Target, a bacterial thioredoxin-like fold domain-containing protein: MLNIKILGSGCANCKRLEALARKVVGELGLEAEFEKVTDMNEIMKWPILSTPGLVVNGKVVSYGRIPSEAEIAGWLKSAS

Starting antibody Fv: VH: QVQLVQSGAEVKKPGASVKVSCKASGYTFTRANIHWVRQAPGQGLEWMGRIIIALDITKYAPRLQDRVTMTRDTSTSTVYMELSSLRSEDTAVYYCARSVTTPYLTSTPFDYWGQGTTVTVSS VL: DVVMTQSPLSLPVTLGQPASISCKSSQSLQLSTGHNFLNWFQQRPGQSPRRLIYKASNRASGVPDRFSGSGSGTDFTLKISRVEAEDVGVYYCMQDLQLPRTFGQGTRLEIK

This is the structural model for those sequences.
């Protein structure tokens, strides 16, 4: 089971990142569980300078931008 | 409607190999995983491994990883499981099972199963 | 590996009476989302397994509402409110939190 965290307070970019990650998971048929981390105290425990953050199996793979589908697919493939 | 149809029963001698097929229909083949599970006579279920169809990525049970190979053919929507160096304790029914994630739901494990393939290993 | 322990292993039940099956895991199956990665399967005599419950408490499509799942963390229960003749078979719990996927030993339900 892949564990995917979306770090952010629920802003538009956080919603875009979640939707994009869910799209890639579905296209690749991956077994994954999504968690939205919206509590600033919990977000601050992660090594990111800005939201949104993307965490795959406990590893921060991106922050502060919306990655491409190809980038997300590459990170999810490496974690599979 | 979703179906997983497996190849027919096999009788093998110790030391041989067996290759079981699982043909999928009724869904987009590359949008799901296929897992293999076996059941020895009168026993419980043992997970053998899975293949991520879209990526052609496999993971096997540690006890079996040196003897099991899973492959797929996307042109025929078919998954194969091959078990080599067969022993009498490999006598079992072998099942394929589907796992899928929907865009807004988490994964749904083993929502459809094949009918099973009996493999008998005897001298 | 996550060890799954079912009890009882044999469960004779009078028709129309409730049944309860316990499943315990050697480690928590709960993620920070609150979801529990515990599933229940039914295997009728001579048939492939059929999924009953996923994520501890969600009934799969086509499963009668007399089946329910509950529990969290390490302790889970499958209940049948009123056993019918068609419920005869073996029931398995399975965790899908991590690989390898692991099953309980099975509980054989029969009508006495």
């Amino acid at each position: 089971m892949l564990n995917i965290k979306i770090l952010g307070s629920g802003c538009a970019n956080c919603k875009r990142l979640e939707a994009l990650a869910r799209k890639v998971v579905g296209e690749l048929g991956l077994e994954a569980e999504f968690e939205k981390v919206t509590d600033m105290n919990e977000i601050m425990k992660w090594p990111i300078l800005s939201t949104p953050g993307l965490v795959v199996n406990g590893k921060v793979v991106s922050y502060g931008r919306i990655p491409s589908e190809a980038e997300i697919a590459g990170w999810l493939k490496s974690a599979s | 409607q979703v179906q997983l149809v497996q190849s027919g029963a096999e009788v093998k001698k110790p030391g041989a190999s067996v290759k079981v097929s699982c043909k999928a229909s009724g869904y987009t083949f590359t949008r799901a995983n296929i897992h293999w599970v076996r059941q020895a006579p009168g026993q419980g279920l043992e997970w053998m491994g899975r293949i991520i169809i879209a990526l052609d990525i496999t993971k096997y049970a540690p006890r079996l990883q040196d003897r099991v190979t899973m492959t797929r053919d996307t042109s025929t929507s078919t998954v194969y499981m091959e078990l080599s160096s067969l022993r009498s304790e490999d006598t079992a029914v072998y099942y394929c099972a589907r796992s899928v994630t929907t865009p807004y739901l988490t994964s749904t494990p083993f929502d459809y199963w094949g009918q099973g393939t009996t493999v008998t290993v005897s001298s | 590996d996550v060890v799954m322990t079912q009890s009882p292993l044999s469960l004779p039940v009078t028709l129309g009476q409730p049944a309860s099956i316990s499943c315990k895991s050697s480690q928590s199956l709960q993620l920070s989302t609150g979801h529990n990665f515990l599933n229940w399967f039914q295997q009728r005599p001579g048939q492939s397994p059929r999924r009953l419950i996923y994520k501890a408490s969600n009934r799969a499509s086509g499963v009668p509402d007399r089946f329910s799942g509950s529990g969290s963390g390490t302790d889970f229960t499958l209940k049948i409110s009123r056993v019918e003749a068609e419920d005869v078979g073996v029931y398995y719990c399975m965790q899908d939190l991590q690989l390898p996927r692991t099953f309980g030993q099975g509980t054989r339900l029969e009508i006495k």

The site ran from a target helix carrying Val25, Glu27 and Leu28, through a loop at Gly29 and Leu30, into a strand bearing Glu31, Glu33 and Glu35. Target Met1, Lys77 and Ser80 lay alongside. At the start, the heavy chain covered the helix and loop, the light chain met target Glu33 and Glu35, and both chains reached target Glu31.

The structures and binding effects below were computed, so they are best read as plausible guesses, with no measurement behind them. Residues are numbered sequentially along each chain. Each design was built on the best one so far, called the working design.

## Design 1

The form with heavy-chain Thr106Ser and light-chain Arg101Tyr was predicted to grip the target far less tightly than the starting design. Thr106 had packed against target Glu33, and Arg101 had formed a salt bridge with target Glu31. The mutant could not be placed reliably. Removing a positive partner for the glutamate was a plausible cause, though the loss of the threonine methyl may also have mattered. Neither mutation was kept.

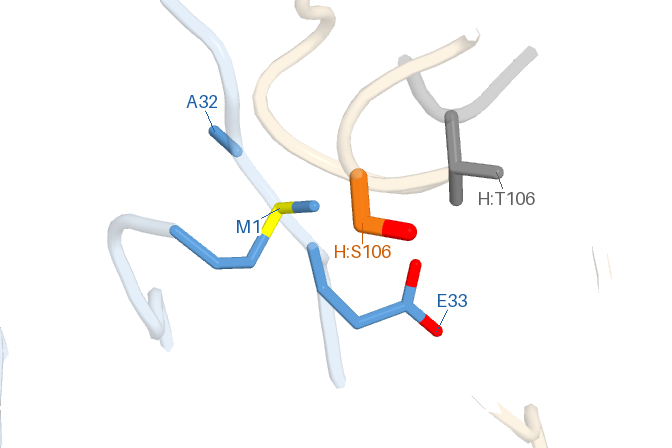
Heavy-chain Thr106Ser laid onto the earlier pose near target Met1, Ala32 and Glu33, with the old side chain gray, the new one orange and target residues blue. Throughout, dashed lines are the polar contacts of just the one model drawn; the text follows the consensus of the predictions, so the two can differ.

## Design 2

With the working design as the baseline, heavy-chain Leu55Tyr and Pro103Ala lowered predicted affinity. Tyr55 kept the leucine's contacts with target Leu28 and Lys77, reached target Leu30 and hydrogen-bonded to the backbone of target Ala73. However, heavy-chain Ile57 lost its packing against target Ser80. Ala103, like the proline, only grazed target Arg22. The larger ring may have displaced its neighbour, or the loop may have missed proline's stiffness. Both mutations were dropped.

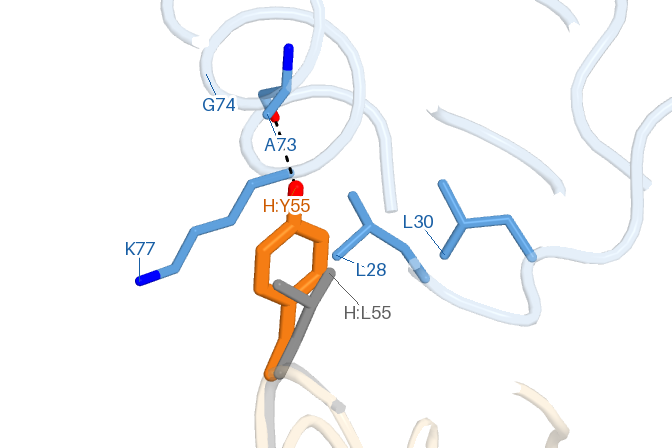
Heavy-chain Leu55Tyr with target Leu28, Leu30, Ala73 and Lys77.

## Design 3

Heavy-chain Arg50Leu with Thr106Met came out far weaker than the working design in the prediction and was discarded. Arg50 had only brushed target Ser80, while Thr106 had rested against target Glu33. No dependable pose emerged, so the cost of losing a charge could not be separated from that of fitting a longer side chain against the strand.

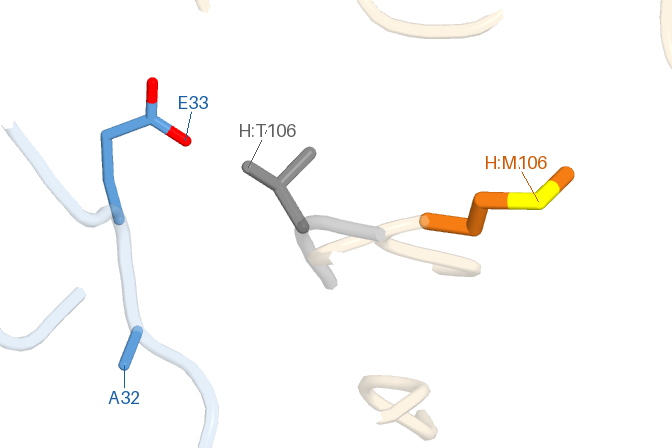
Heavy-chain Thr106Met laid onto the earlier pose beside target Ala32 and Glu33.

## Design 4

Carrying heavy-chain Asn33Ala and light-chain Leu97Val, the antibody was predicted to bind more strongly than the working design. Asn33 had hydrogen-bonded to target Glu31, whereas alanine only skimmed target Gly29 and Glu31. Val97, like the leucine, hardly met target Met1. The contacts did not explain the gain, though they suggested that this hydrogen bond was dispensable. Both mutations entered the working design.

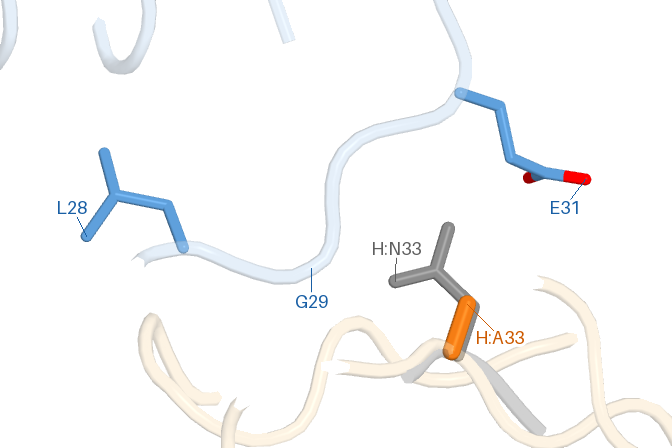
Heavy-chain Asn33Ala with target Leu28, Gly29 and Glu31.

## Design 5

Heavy-chain Thr101Val and light-chain Phe37Tyr gave a binder expected to be looser than the working design, and neither was kept. Val101 still packed against target Val25 and also met target Glu31, but lacked a hydroxyl and lost the hydrogen bond to the backbone of target Leu30. Tyr37 gained a hydrogen bond to target Glu33 as light-chain His35 lost its own. That exchange may have left nothing to offset the missing backbone bond.

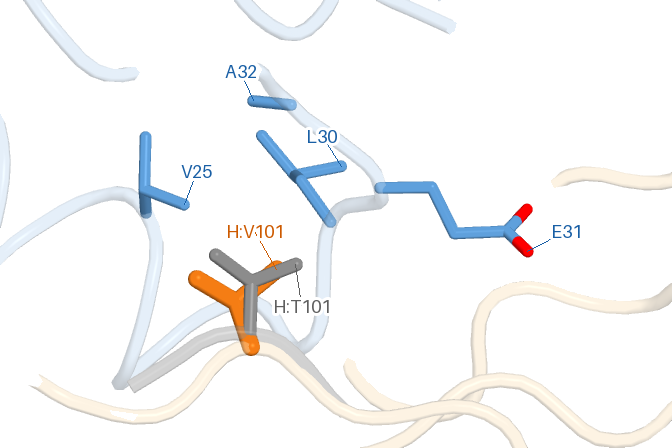
Heavy-chain Thr101Val with target Val25, Leu30, Glu31 and Ala32.

## Design 6

The heavy-chain Arg31Lys and Ala54Pro form was modelled as holding the target far less tightly than the working design, and was set aside. Lys31 lay against target Gly26 and Glu27 as arginine had, and Pro54 retained alanine's contact with target Leu28. These contacts left the drop unexplained, although proline's restricted backbone may have suited the loop poorly.

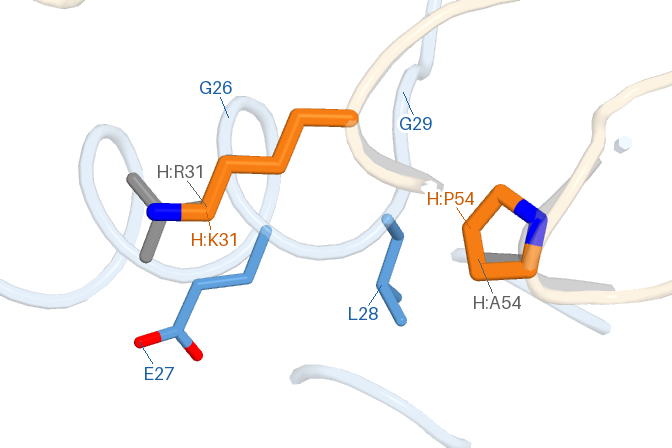
Heavy-chain Arg31Lys and Ala54Pro with target Gly26, Glu27, Leu28 and Gly29.

## Design 7

Relative to the working design, heavy-chain Arg31Leu and Leu55Tyr sharply lowered computed affinity, and both were dropped. Arg31 had packed against target Gly26 and Glu27, and Leu55 against target Leu28 and Lys77. The mutant's placement was uncertain. Losing a positive charge near target Glu27 may have compounded any cost of the bulky tyrosine.

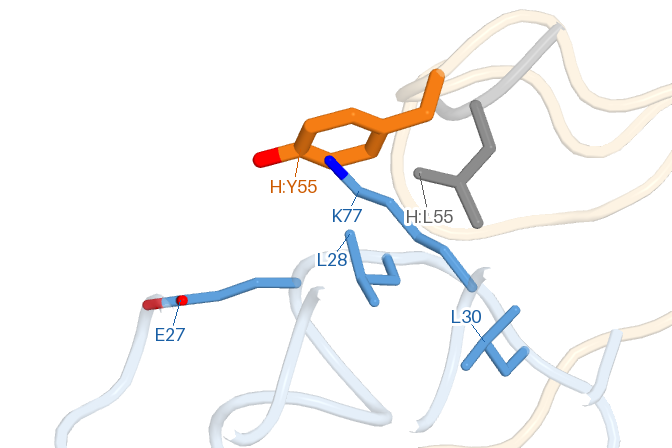
Heavy-chain Leu55Tyr with target Glu27, Leu28, Leu30 and Lys77.

## Design 8

Heavy-chain Thr30Val with Arg50Gly was predicted to be far weaker than the working design and was discarded. Val30 stayed at the fringe of target Glu27, Leu28 and Gly29. Gly50 lost arginine's slight contact with target Glu31, and heavy-chain Ser99 lost its hydrogen bond to that glutamate. Arg50 may have supported the site through charge or bulk despite touching little.

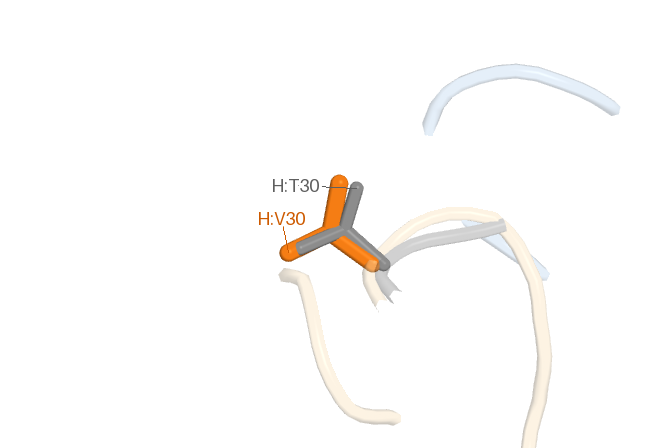
Heavy-chain Thr30Val, with no target residue close enough to be drawn.

## Design 9

With heavy-chain Ala32Asp and Leu55Glu, the antibody was expected to bind far more weakly than the working design. Ala32 had grazed target Gly29, and Leu55 had covered target Leu28 and Lys77. No reliable pose was found. The added carboxylates probably suited an already acidic site badly, especially in place of a hydrophobic contact. Neither was kept.

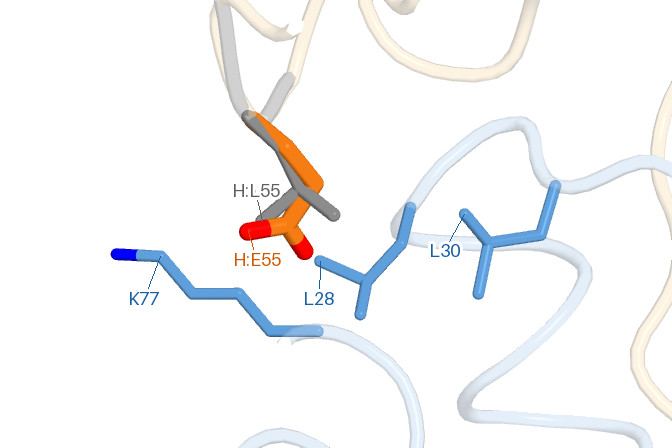
Heavy-chain Leu55Glu laid onto the earlier pose near target Leu28, Leu30 and Lys77.

## Design 10

Heavy-chain Ala33Val and light-chain Ser32Arg left predicted binding about on par with the working design, which stayed unchanged. Val33 packed against target Glu31, which alanine had only skimmed. Arg32 gave up serine's hydrogen bond to target Glu35 and merely brushed target Lys5 and Glu35, forming no salt bridge. The effects may have cancelled, or both may have been small.

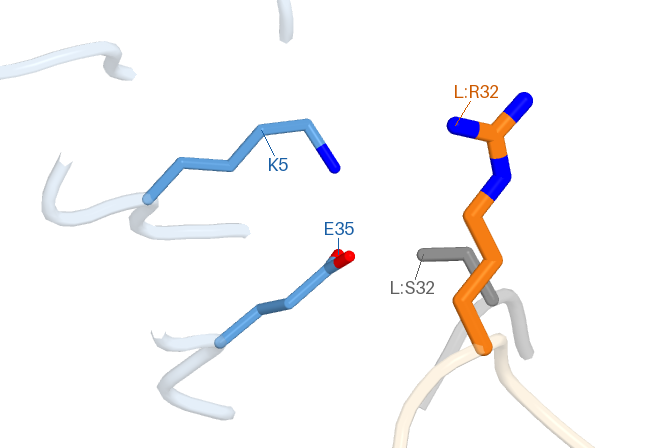
Light-chain Ser32Arg with target Lys5 and Glu35.

## Design 11

The form with heavy-chain Thr30Glu and light-chain Ser32Pro was predicted to grip less tightly than the working design and was dropped. Glu30 remained marginal to target Glu27, Leu28 and Gly29, while Pro32 lost the hydrogen bond to target Glu35. Design 10 had lost that bond with no net penalty, so the added negative charge or proline's rigidity may have contributed here.

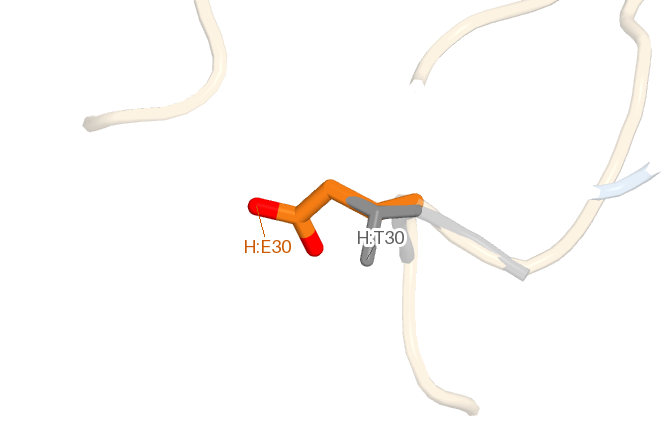
Heavy-chain Thr30Glu, with no target residue near enough to appear.

## Design 12

Heavy-chain Thr30Asn and Ile57Leu kept computed affinity near the working design's baseline and were not carried forward. Asn30 was as peripheral as threonine had been. Leu57 packed against target Ser80, whereas isoleucine had lightly touched target Lys77 and Ser80. Both edge positions appeared to tolerate a similar, uncharged side chain.

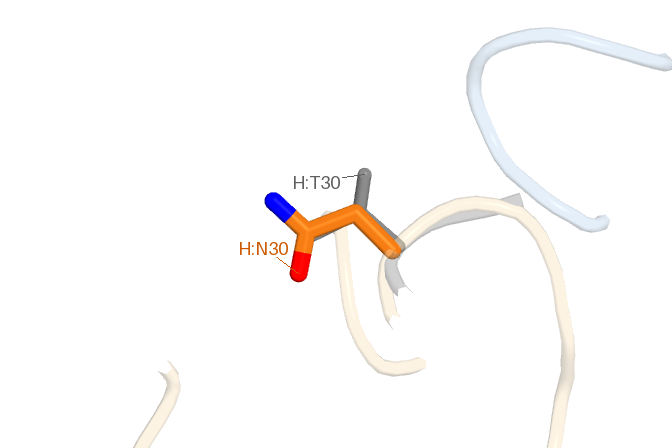
Heavy-chain Thr30Asn, with no target residue within drawing range.

## Design 13

Heavy-chain Leu55Ile with light-chain Val97Tyr was modelled as roughly equivalent to the working design and was not adopted. Ile55 preserved the packing against target Leu28 and Lys77, as suited an aliphatic residue of leucine's size. Tyr97, despite its ring, made only the same glancing contact with target Met1.

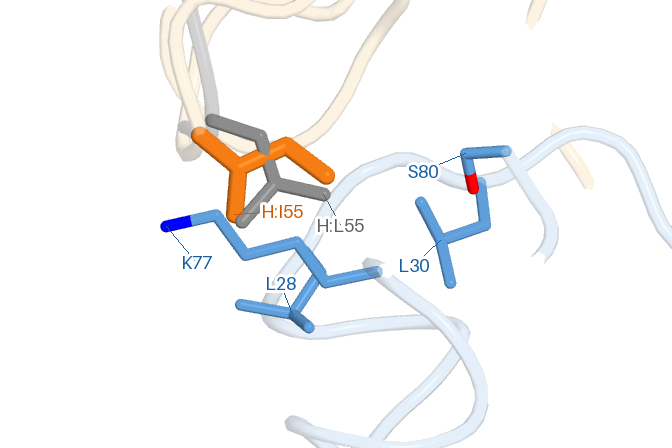
Heavy-chain Leu55Ile with target Leu28, Leu30, Lys77 and Ser80.

## Design 14

Carrying heavy-chain His35Arg and Arg50His, the antibody was predicted to be a far weaker binder than the working design. Arg35 replaced a hydrogen bond to target Glu31 with a salt bridge, but His50 lost arginine's light touch on that residue. Heavy-chain Ser99 also stopped packing against the glutamate, which now lay close to the like charge of light-chain Asp96. Relocating the arginine seemingly disturbed more than the salt bridge repaid. Both mutations were dropped.

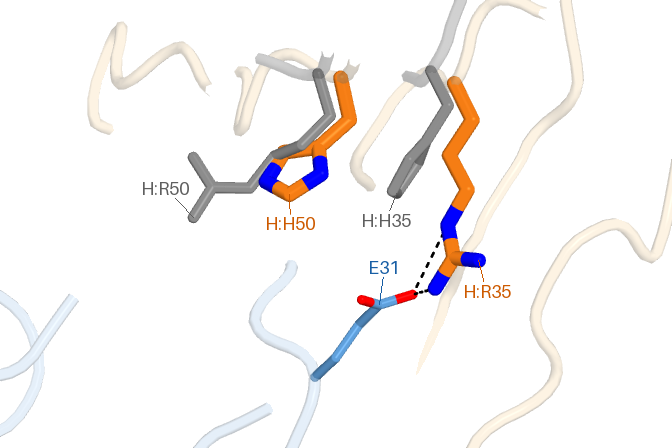
Heavy-chain His35Arg and Arg50His with target Glu31.

## Design 15

Heavy-chain Arg31Gln and Leu55Phe gave a binder computed to be looser than the working design, and neither was kept. Gln31 held on to target Glu27 but lost target Gly26. Phe55 added target Leu30 to the contacts with target Leu28 and Lys77. As in design 2, extra aromatic contact brought no net benefit, though the glutamine could have been responsible.

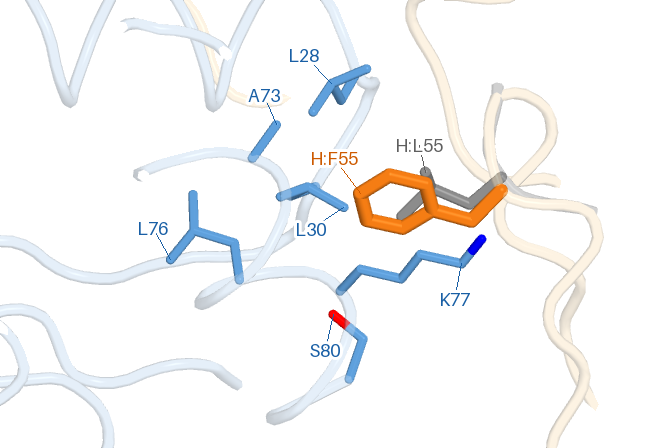
Heavy-chain Leu55Phe with target Leu28, Leu30, Ala73, Leu76, Lys77 and Ser80.

## Design 16

The heavy-chain Ser99Ala and Leu105Ser form was predicted to grip the target more tightly than the working design, and replaced it. Ala99 still packed against target Glu31 without serine's hydrogen bond. Ser105 just reached target Arg22, where leucine had made no consistent contact. The glutamate may have had enough polar partners already, or serine may have suited the loop better; neither mutation was tested alone.

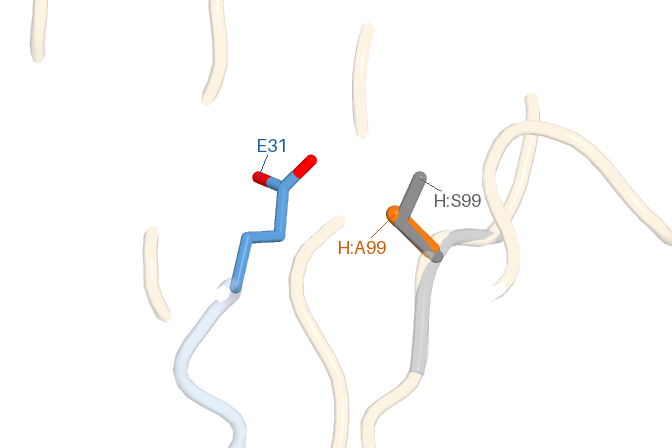
Heavy-chain Ser99Ala with target Glu31.

## Design 17

Against the new working design, heavy-chain Arg31Tyr and Leu55Val lowered predicted affinity and were discarded. Tyr31 kept the contact with target Glu27, Val55 kept those with target Leu28 and Lys77, and heavy-chain Ile57 gained packing against that lysine. The contacts showed no clear cause, but the lost positive charge and valine's shorter reach were both candidates.

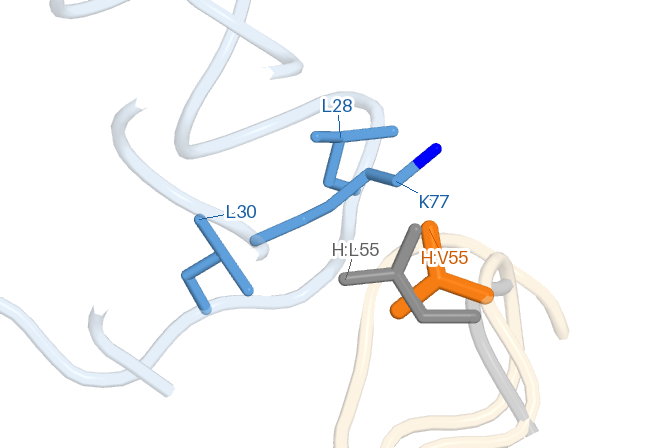
Heavy-chain Leu55Val with target Leu28, Leu30 and Lys77.

## Design 18

Heavy-chain Val100Tyr and light-chain Asp96Asn gave a binder expected to be tighter than the working design, and both were kept. Tyr100, like valine, had no lasting target contact, and Asn96, like aspartate, only grazed target Met1. Nearby, heavy-chain Thr101 gained packing against target Gly26 and Gly29, and heavy-chain Pro103 against target Arg22. The tyrosine may have reshaped its loop, while the amide may have eased repulsion from the acidic strand.

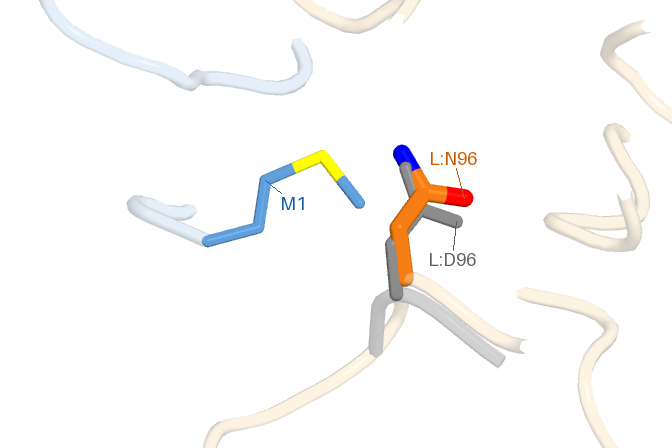
Light-chain Asp96Asn with target Met1.

## The final design

Design 18 was the best overall, with far stronger predicted binding than the start and a confidently modelled interface. It carried heavy-chain Asn33Ala, Ser99Ala, Val100Tyr and Leu105Ser, and light-chain Asp96Asn and Leu97Val.

Final sequence: VH: QVQLVQSGAEVKKPGASVKVSCKASGYTFTRAAIHWVRQAPGQGLEWMGRIIIALDITKYAPRLQDRVTMTRDTSTSTVYMELSSLRSEDTAVYYCARAYTTPYSTSTPFDYWGQGTTVTVSS VL: DVVMTQSPLSLPVTLGQPASISCKSSQSLQLSTGHNFLNWFQQRPGQSPRRLIYKASNRASGVPDRFSGSGSGTDFTLKISRVEAEDVGVYYCMQNVQLPRTFGQGTRLEIK

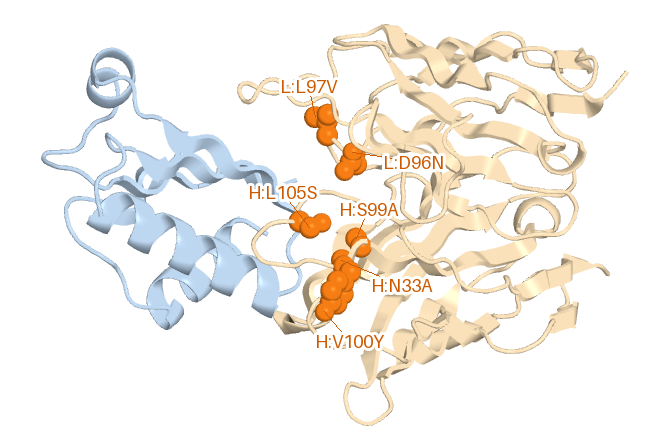
The final complex, with the target pale blue, the binder pale orange and side chains that differ from the start as orange spheres.

## What the predictions favored

Along the acidic strand, the predictions favored well-placed hydrogen-bond donors and positive charge. Target Glu31 was held by heavy-chain His35 and light-chain Arg101, while small nonpolar residues served at heavy-chain 33 and 99. Light-chain Thr33 and His35 hydrogen-bonded to target Glu33, with light-chain Leu31 and Phe37 packed against it, and light-chain Ser32 bonded to target Glu35.

Over target Leu28 and Leu30, they favored aliphatic residues: heavy-chain Ile52, Ala54, and leucine or isoleucine at 55. Heavy-chain Thr101 and Thr106 combined packing with hydrogen bonds to the target backbone at Leu30 and Ala32, and heavy-chain Pro103 and Tyr104 covered target Arg22.

They also favored keeping heavy-chain Arg31 and Arg50, since every design replacing either fared worse, although always alongside another mutation. With the same caveat, they argued against adding acidic residues, introducing proline at contact positions, replacing the backbone-binding threonines, or placing an aromatic ring at heavy-chain 55.